# Recognizing the strand edges of galectin-1

An exposed β-strand edge poses a double problem: its backbone needs precisely aligned hydrogen-bond partners, while the side chains on either face need compatible neighbors. The site on human galectin-1 offered two such edges, near the two ends of its chain.

Target sequence: ACGLVASNLNLKPGECLRVRGEVAPDAKSFVLNLGKDSNNLCLHFNPRFNAHGDANTIVCNSKDGGAWGTEQREAVFPFQPGSVAEVCITFDQANLTVKLPDGYEFKFPNRLNLEAINYMAADGDFKIKCVAFD

The starting design was a 91-residue minibinder: EEEEIKVLMGYDFEENKYTLLTITKDGKEIYPEVLEVDDKDELIEIIMEKIEVDEDNEEIYEKLEEALEEAVEESKKRKKEAKMALKKKKK

The two are predicted to dock like this:
Amino acid sequence: ACGLVASNLNLKPGECLRVRGEVAPDAKSFVLNLGKDSNNLCLHFNPRFNAHGDANTIVCNSKDGGAWGTEQREAVFPFQPGSVAEVCITFDQANLTVKLPDGYEFKFPNRLNLEAINYMAADGDFKIKCVAFD
Amino acid sequence: EEEEIKVLMGYDFEENKYTLLTITKDGKEIYPEVLEVDDKDELIEIIMEKIEVDEDNEEIYEKLEEALEEAVEESKKRKKEAKMALKKKKK
Repeated sequence: ACGLVASNLNLKPGECLRVRGEVAPDAKSFVLNLGKDSNNLCLHFNPRFNAHGDANTIVCNSKDGGAWGTEQREAVFPFQPGSVAEVCITFDQANLTVKLPDGYEFKFPNRLNLEAINYMAADGDFKIKCVAFD
Repeated sequence: EEEEIKVLMGYDFEENKYTLLTITKDGKEIYPEVLEVDDKDELIEIIMEKIEVDEDNEEIYEKLEEALEEAVEESKKRKKEAKMALKKKKK
């Protein structure tokens, strides 16, 4: 399991963060958290292969002052256990935009109005191998 | 004019590894692959070599150390929160 934390990301509106990693062959779920710190997340991105009663479902949320917001669930799941996956994330005042493998993308409302995303955490069955900015 | 070098570092609290995530120079990536090491000073020395700074440069060393220590402190908070969430599920 992965427990990576970085706190000097400095992602600005309009910049694109690319995160590429390896999904474990026995993956149950993984999390990519973005925000100000662990209590203030503009995006909690949680693909669930088989976890919390969900199968092959992407669950997203926000966290504001330690309080979870309303979950948003996506209809697509372009992840495979044991494969390499790349996720690209950008944000503006209205939304975060998450680009998934195989050309899918979705938007998640920007609930926290952060000026920059400085905190990234990766948890679970996903090991980050490459990080890039565009 | 000054060159702008940015170093993204982290800490993995499950593997107890110090992590270099990326280095950019003037907005261009010069080290895009993740590197994990067991030793804080080893990682800083590797980074200083990659950005072509003498390892005796105390100013740069301290800046890298400060940023890495911030990541470690945030990882302690994340680990504590994960531990607390597990206790709530057991109830």

All structures and effects on binding were computational predictions, not measurements. Each variant was compared with its parent, the best design so far. Residues belong to the binder unless assigned to the target.

## Glu29 to Asp, Glu81 to Ser

Glu29 hydrogen-bonded to the backbone of target Phe133, and Glu81 to target Ser38 and Asn39. Predicted affinity was essentially unaltered, and the parent stayed. Asp29 preserved its bond while Ser81 lost steady contact, suggesting that Glu81's bonds were dispensable.

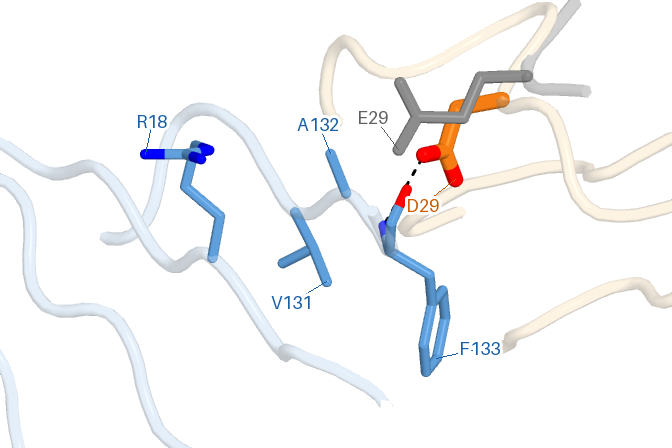
Glu29 to Asp beside target Ala132 and Phe133, with the old side chain gray, the new orange and target residues blue. The close-ups each come from a single predicted structure, whose polar contacts are dashed; only those that persist from model to model count as bonds in the text.

## Asp12 to Ser, Val34 to Met, Glu81 to Phe

Asp12 touched target Gly3 and Leu4, Val34 paired backbones with target Lys129, and Glu81 reached target Ser38 and Asn39. The mutations had little predicted effect and were dropped. Met34 kept its packing without the pairing, while Ser12 and Phe81 largely disengaged. New contacts elsewhere may have compensated.

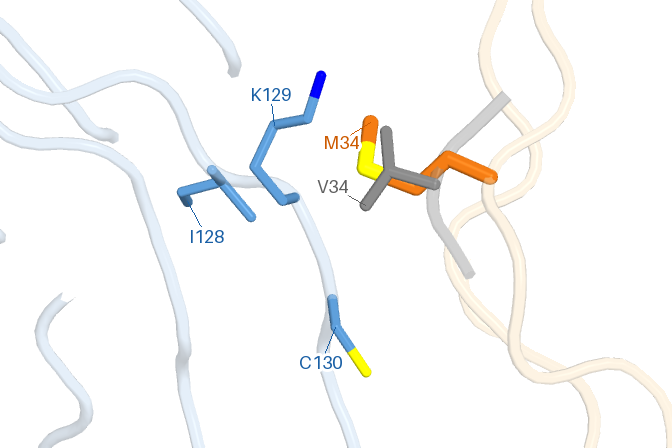
Val34 to Met beside target Ile128 and Lys129.

## Glu14 to Ser, Thr19 to Met

Loop residue Glu14 lay against target Cys2 and Gly3, and Thr19 against target Leu4. Benchmarked against the parent, the variant ranked about equally for predicted binding and was set aside. Ser14 bonded to the backbone of target Cys2 and Met19 still covered target Leu4, apparently an even exchange.

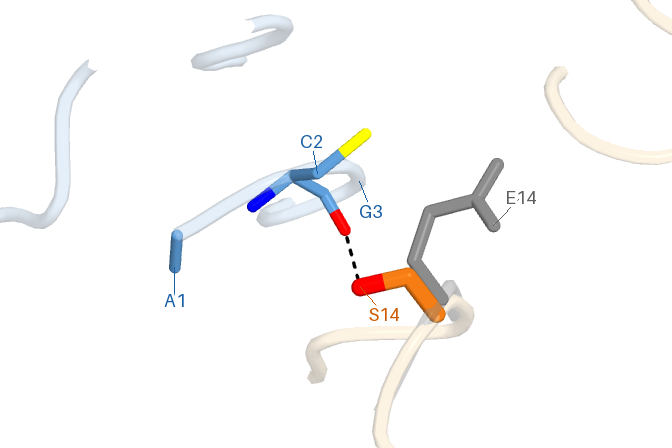
Glu14 to Ser beside target Cys2 and Gly3.

## Met9 to Phe, Glu74 to Asp, Glu81 to Ile

Met9, on the first strand, and Glu74, on the second helix, grazed target Val5 and Ser7; Glu81 bonded to target Ser38 and Asn39. Of the two designs, the parent remained by far the better predicted binder. The variant could not be placed reliably, leaving the cause unresolved.

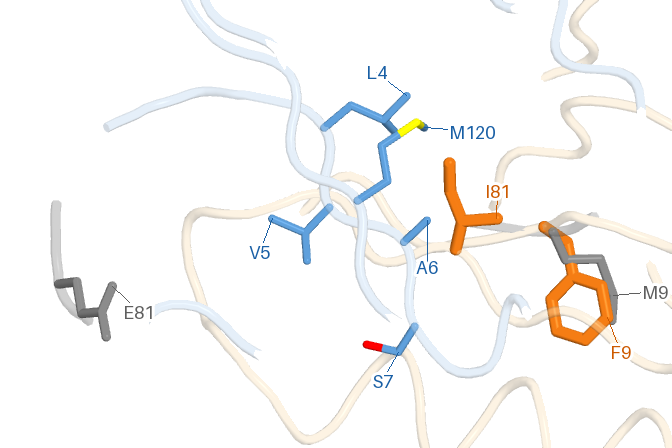
Glu81 to Ile and Met9 to Phe, with the old binder overlaid on the new pose and target Leu4 through Ser7 and Met120 drawn.

## Gly10 to Met, Glu36 to Gln, Ala67 to His

Gly10 skimmed target Leu4 through Ala6, Glu36 formed a salt bridge with target Lys127, and Ala67 brushed target Asn8. Predicted affinity was severely compromised, so the parent stayed. No dependable binding geometry emerged. Replacing glycine may have crowded the strand pairing, although either other mutation could have been responsible.

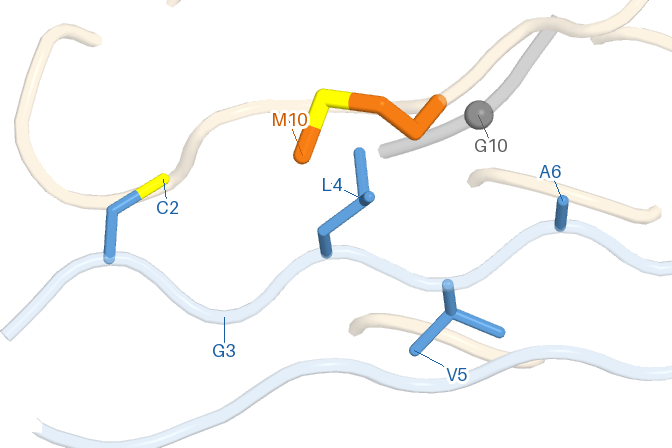
Gly10 to Met with target Leu4, Val5 and Ala6.

## Leu8 to His, Glu81 to Asn

Leu8 nestled against target Asn8, Leu9 and Phe133, while Glu81 bonded to target Ser38 and Asn39. The pair was computed to be unfavorable and was dropped. Asn81 still reached target Ser38, but His8 and neighboring Val7 lost their contacts with target Asn8. Polar histidine probably suited this hydrophobic patch less well.

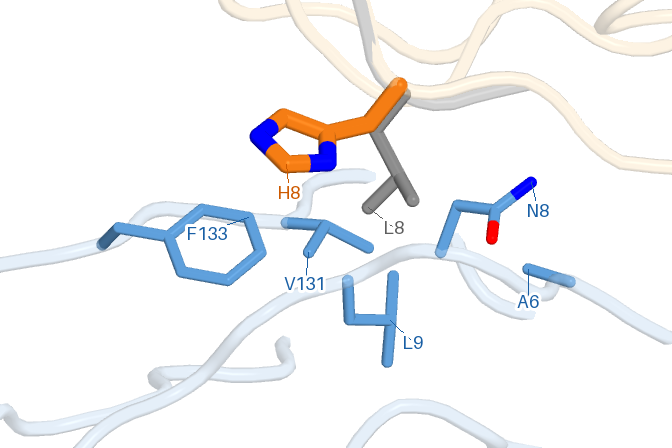
Leu8 to His beside target Leu9 and Phe133.

## Thr19 to Ile, Glu29 to Met

Thr19 touched target Leu4, and Glu29 target Ala132 and Phe133. In predicted binding, the variant ranked roughly level with the parent, which was retained. Ile19 kept its contact, and Met29 traded a hydrogen bond for packing against target Cys130, suggesting that both positions tolerated nonpolar side chains.

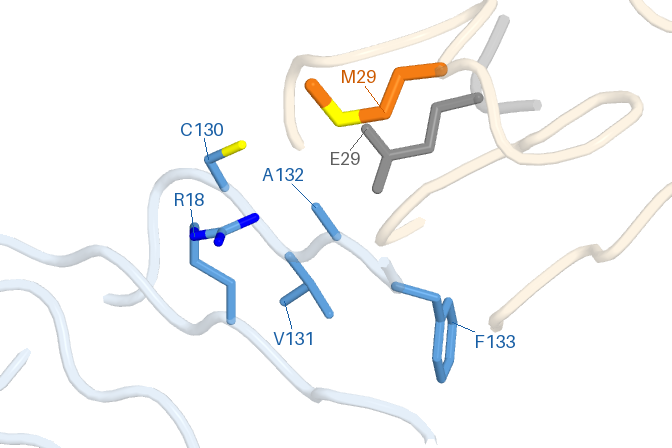
Glu29 to Met beside target Cys130 and Ala132.

## Glu29 to Asn, Arg78 to Ile

Glu29 bonded to target Phe133; Arg78, on the second helix, touched target Val5 and formed a salt bridge with target Asp123. The better predicted binder was the variant, which became the parent. Asn29 preserved its contacts, Ile78 kept only the packing, and Pro32 gained a backbone bond to target Val131. Nonpolar cover and added strand pairing plausibly outweighed the lost bridge.

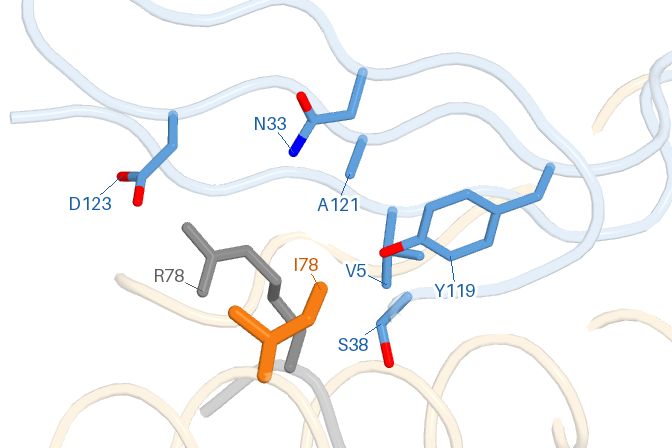
Arg78 to Ile near target Val5 and Asp123.

## Met9 to Trp, Thr24 to Ile, Ala71 to Leu

The backbones of Met9 and Ala71 bonded to target Asn8 and Ser7, respectively, and Thr24 touched target Phe133. Modelled affinity hardly changed, so the parent stayed. Trp9 leaned on target Asn8, Ile24 kept its contact, and Leu71 covered target Val5 through Ser7. Added packing perhaps only offset lost hydrogen bonds.

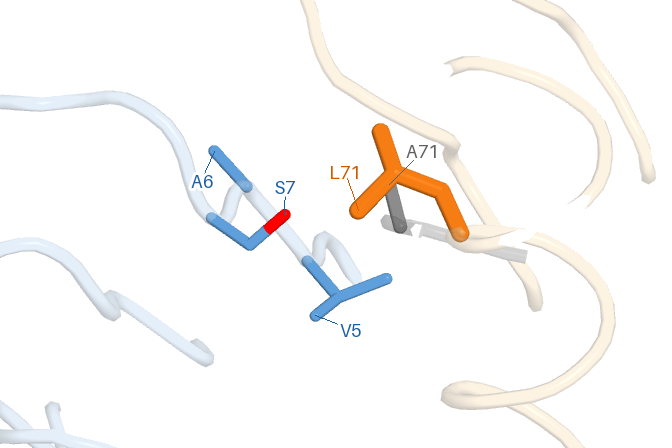
Ala71 to Leu beside target Val5, Ala6 and Ser7.

## Met9 to Leu, Asp12 to Asn

Met9's backbone bonded to target Asn8, and Asp12 now formed a salt bridge with target Lys127. The mutations were predicted to be favorable and were carried forward. Leu9 retained the bond while Asn12 made only glancing contact, so the contacts did not explain the gain.

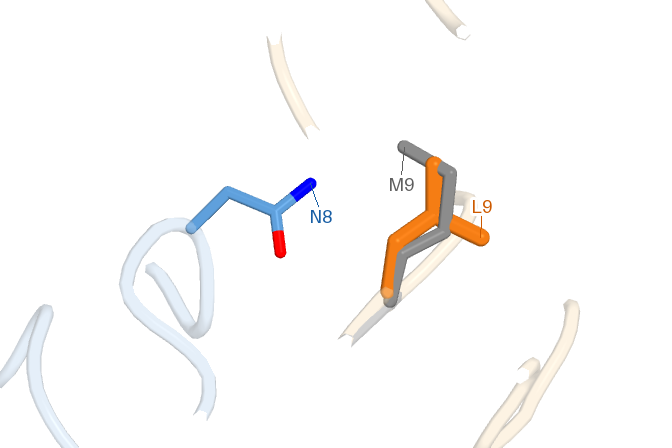
Met9 to Leu beside target Asn8.

## Leu9 to Met, Phe13 to Tyr, Ile78 to Arg

Leu9 bonded to target Asn8, loop residue Phe13 covered target Gly3 through Val5, and Ile78 touched target Val5. Against the parent, the variant ranked lower for predicted binding and was discarded. Tyr13 and Arg78 both engaged target Asp123, while Met9 lost its backbone bond. The new polar contacts may not have repaid the cost of shedding water.

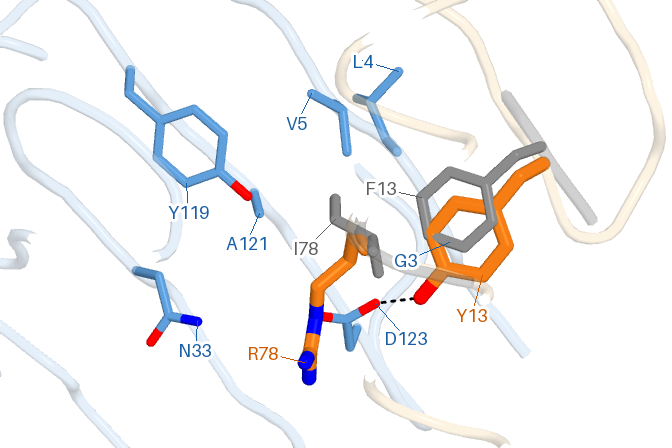
Phe13 to Tyr and Ile78 to Arg near target Val5 and Asp123.

## Leu9 to Thr, Tyr11 to Leu

Leu9 and Tyr11 used their backbones to bond to target Asn8 and Val5, respectively. Neither design was clearly the better predicted binder, and the parent stayed. Both bonds survived, and Thr9 added another to target Asn8. Recognition through the backbone probably explained the tolerance.

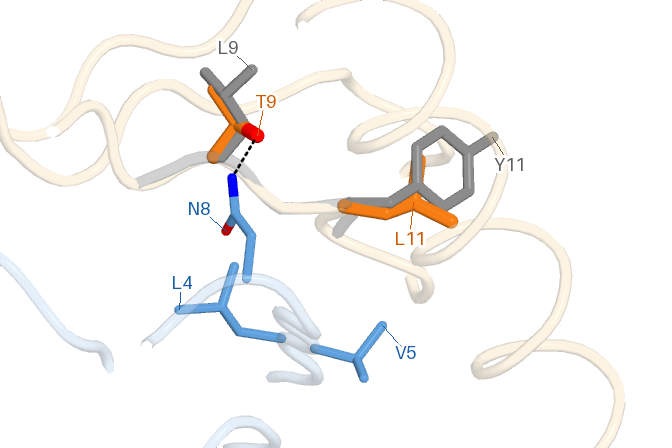
Leu9 to Thr and Tyr11 to Leu beside target Asn8 and Val5.

## Lys6 to Thr, Phe13 to Trp, Ser75 to Val

Lys6 bonded to the backbone of target Leu9 and Asn10, Phe13 covered target Gly3 through Val5, and Ser75 grazed target Val5. Predicted affinity fell sharply, and the variant was dropped. Thr6 disengaged, Trp13 additionally reached target Asp123, and Val75 took over from Ile78 against target Val5. A lost anchor or local crowding could account for the fall.

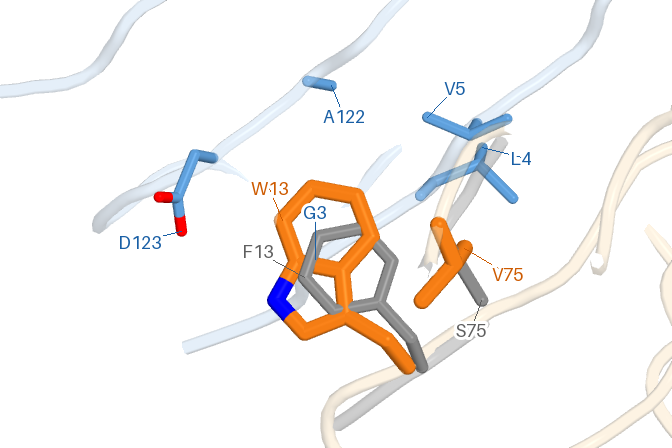
Phe13 to Trp and Ser75 to Val near target Val5 and Asp123.

## Lys6 to Arg, Phe13 to Tyr, Thr22 to Val

Lys6 held target Leu9 and Asn10, Phe13 paired with target Gly3, and Thr22 bonded to the backbone of target Val131. The combination was computed to be favorable and became the parent. Arg6 added a salt bridge to target Glu15, Tyr13 preserved its contacts, and Val22 lost the bond but stayed against target Val131 and Phe133. Arginine's reach and valine's nonpolar surface may both have helped.

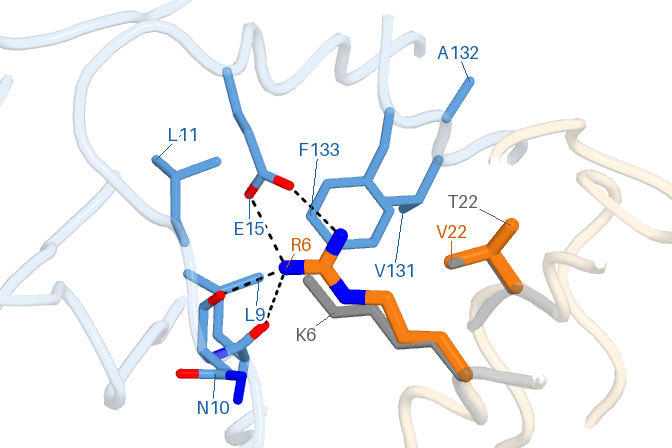
Lys6 to Arg and Thr22 to Val near target Glu15, Val131 and Phe133.

## Tyr13 to His, Lys77 to Asn

Tyr13 covered target Gly3 through Val5, and Lys77 brushed target Ser38. The variant ranked about equally with the parent for predicted binding and was not adopted. His13 packed less widely but added a bond to target Gly3, and Asn77 bonded to target Ser38, perhaps balancing the loss.

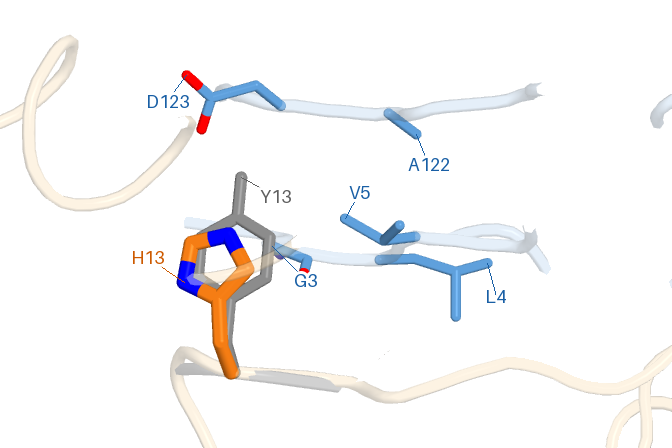
Tyr13 to His beside target Gly3, Leu4 and Val5.

## The resulting design

The best design ranked far above the start in predicted binding: EEEEIRVLLGYNYEENKYTLLVITKDGKNIYPEVLEVDDKDELIEIIMEKIEVDEDNEEIYEKLEEALEEAVEESKKIKKEAKMALKKKKK

It carried Lys6 to Arg, Met9 to Leu, Asp12 to Asn, Phe13 to Tyr, Thr22 to Val, Glu29 to Asn and Arg78 to Ile.

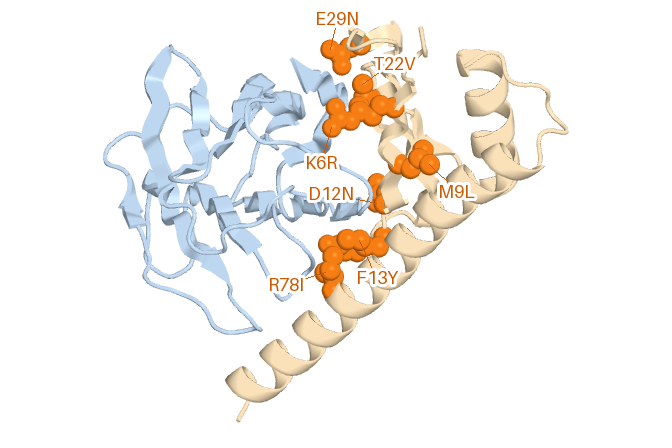
The final complex, with the target pale blue, the binder pale orange and mutated side chains as orange spheres.

## What the predictions favored

Backbone pairing framed the modelled interface: Tyr11 and Tyr13 met target Val5 and Gly3, while Pro32 and Val34 met target Val131 and Lys129. Around it, the predictions favored aliphatic side chains at binder positions 8, 22 and 78, covering target Leu9, Val131, Phe133 and Val5. They also favored a long cation at position 6, near target Glu15. Position 13 accepted phenylalanine, tyrosine or histidine, and positions 19, 29 and 81 were permissive.

Because no mutation was tested alone, the cautions remained tentative. The predictions argued against enlarging Gly10, making position 8 polar, shortening position 6, crowding target Val5, or giving up Ile78 for a salt bridge to target Asp123.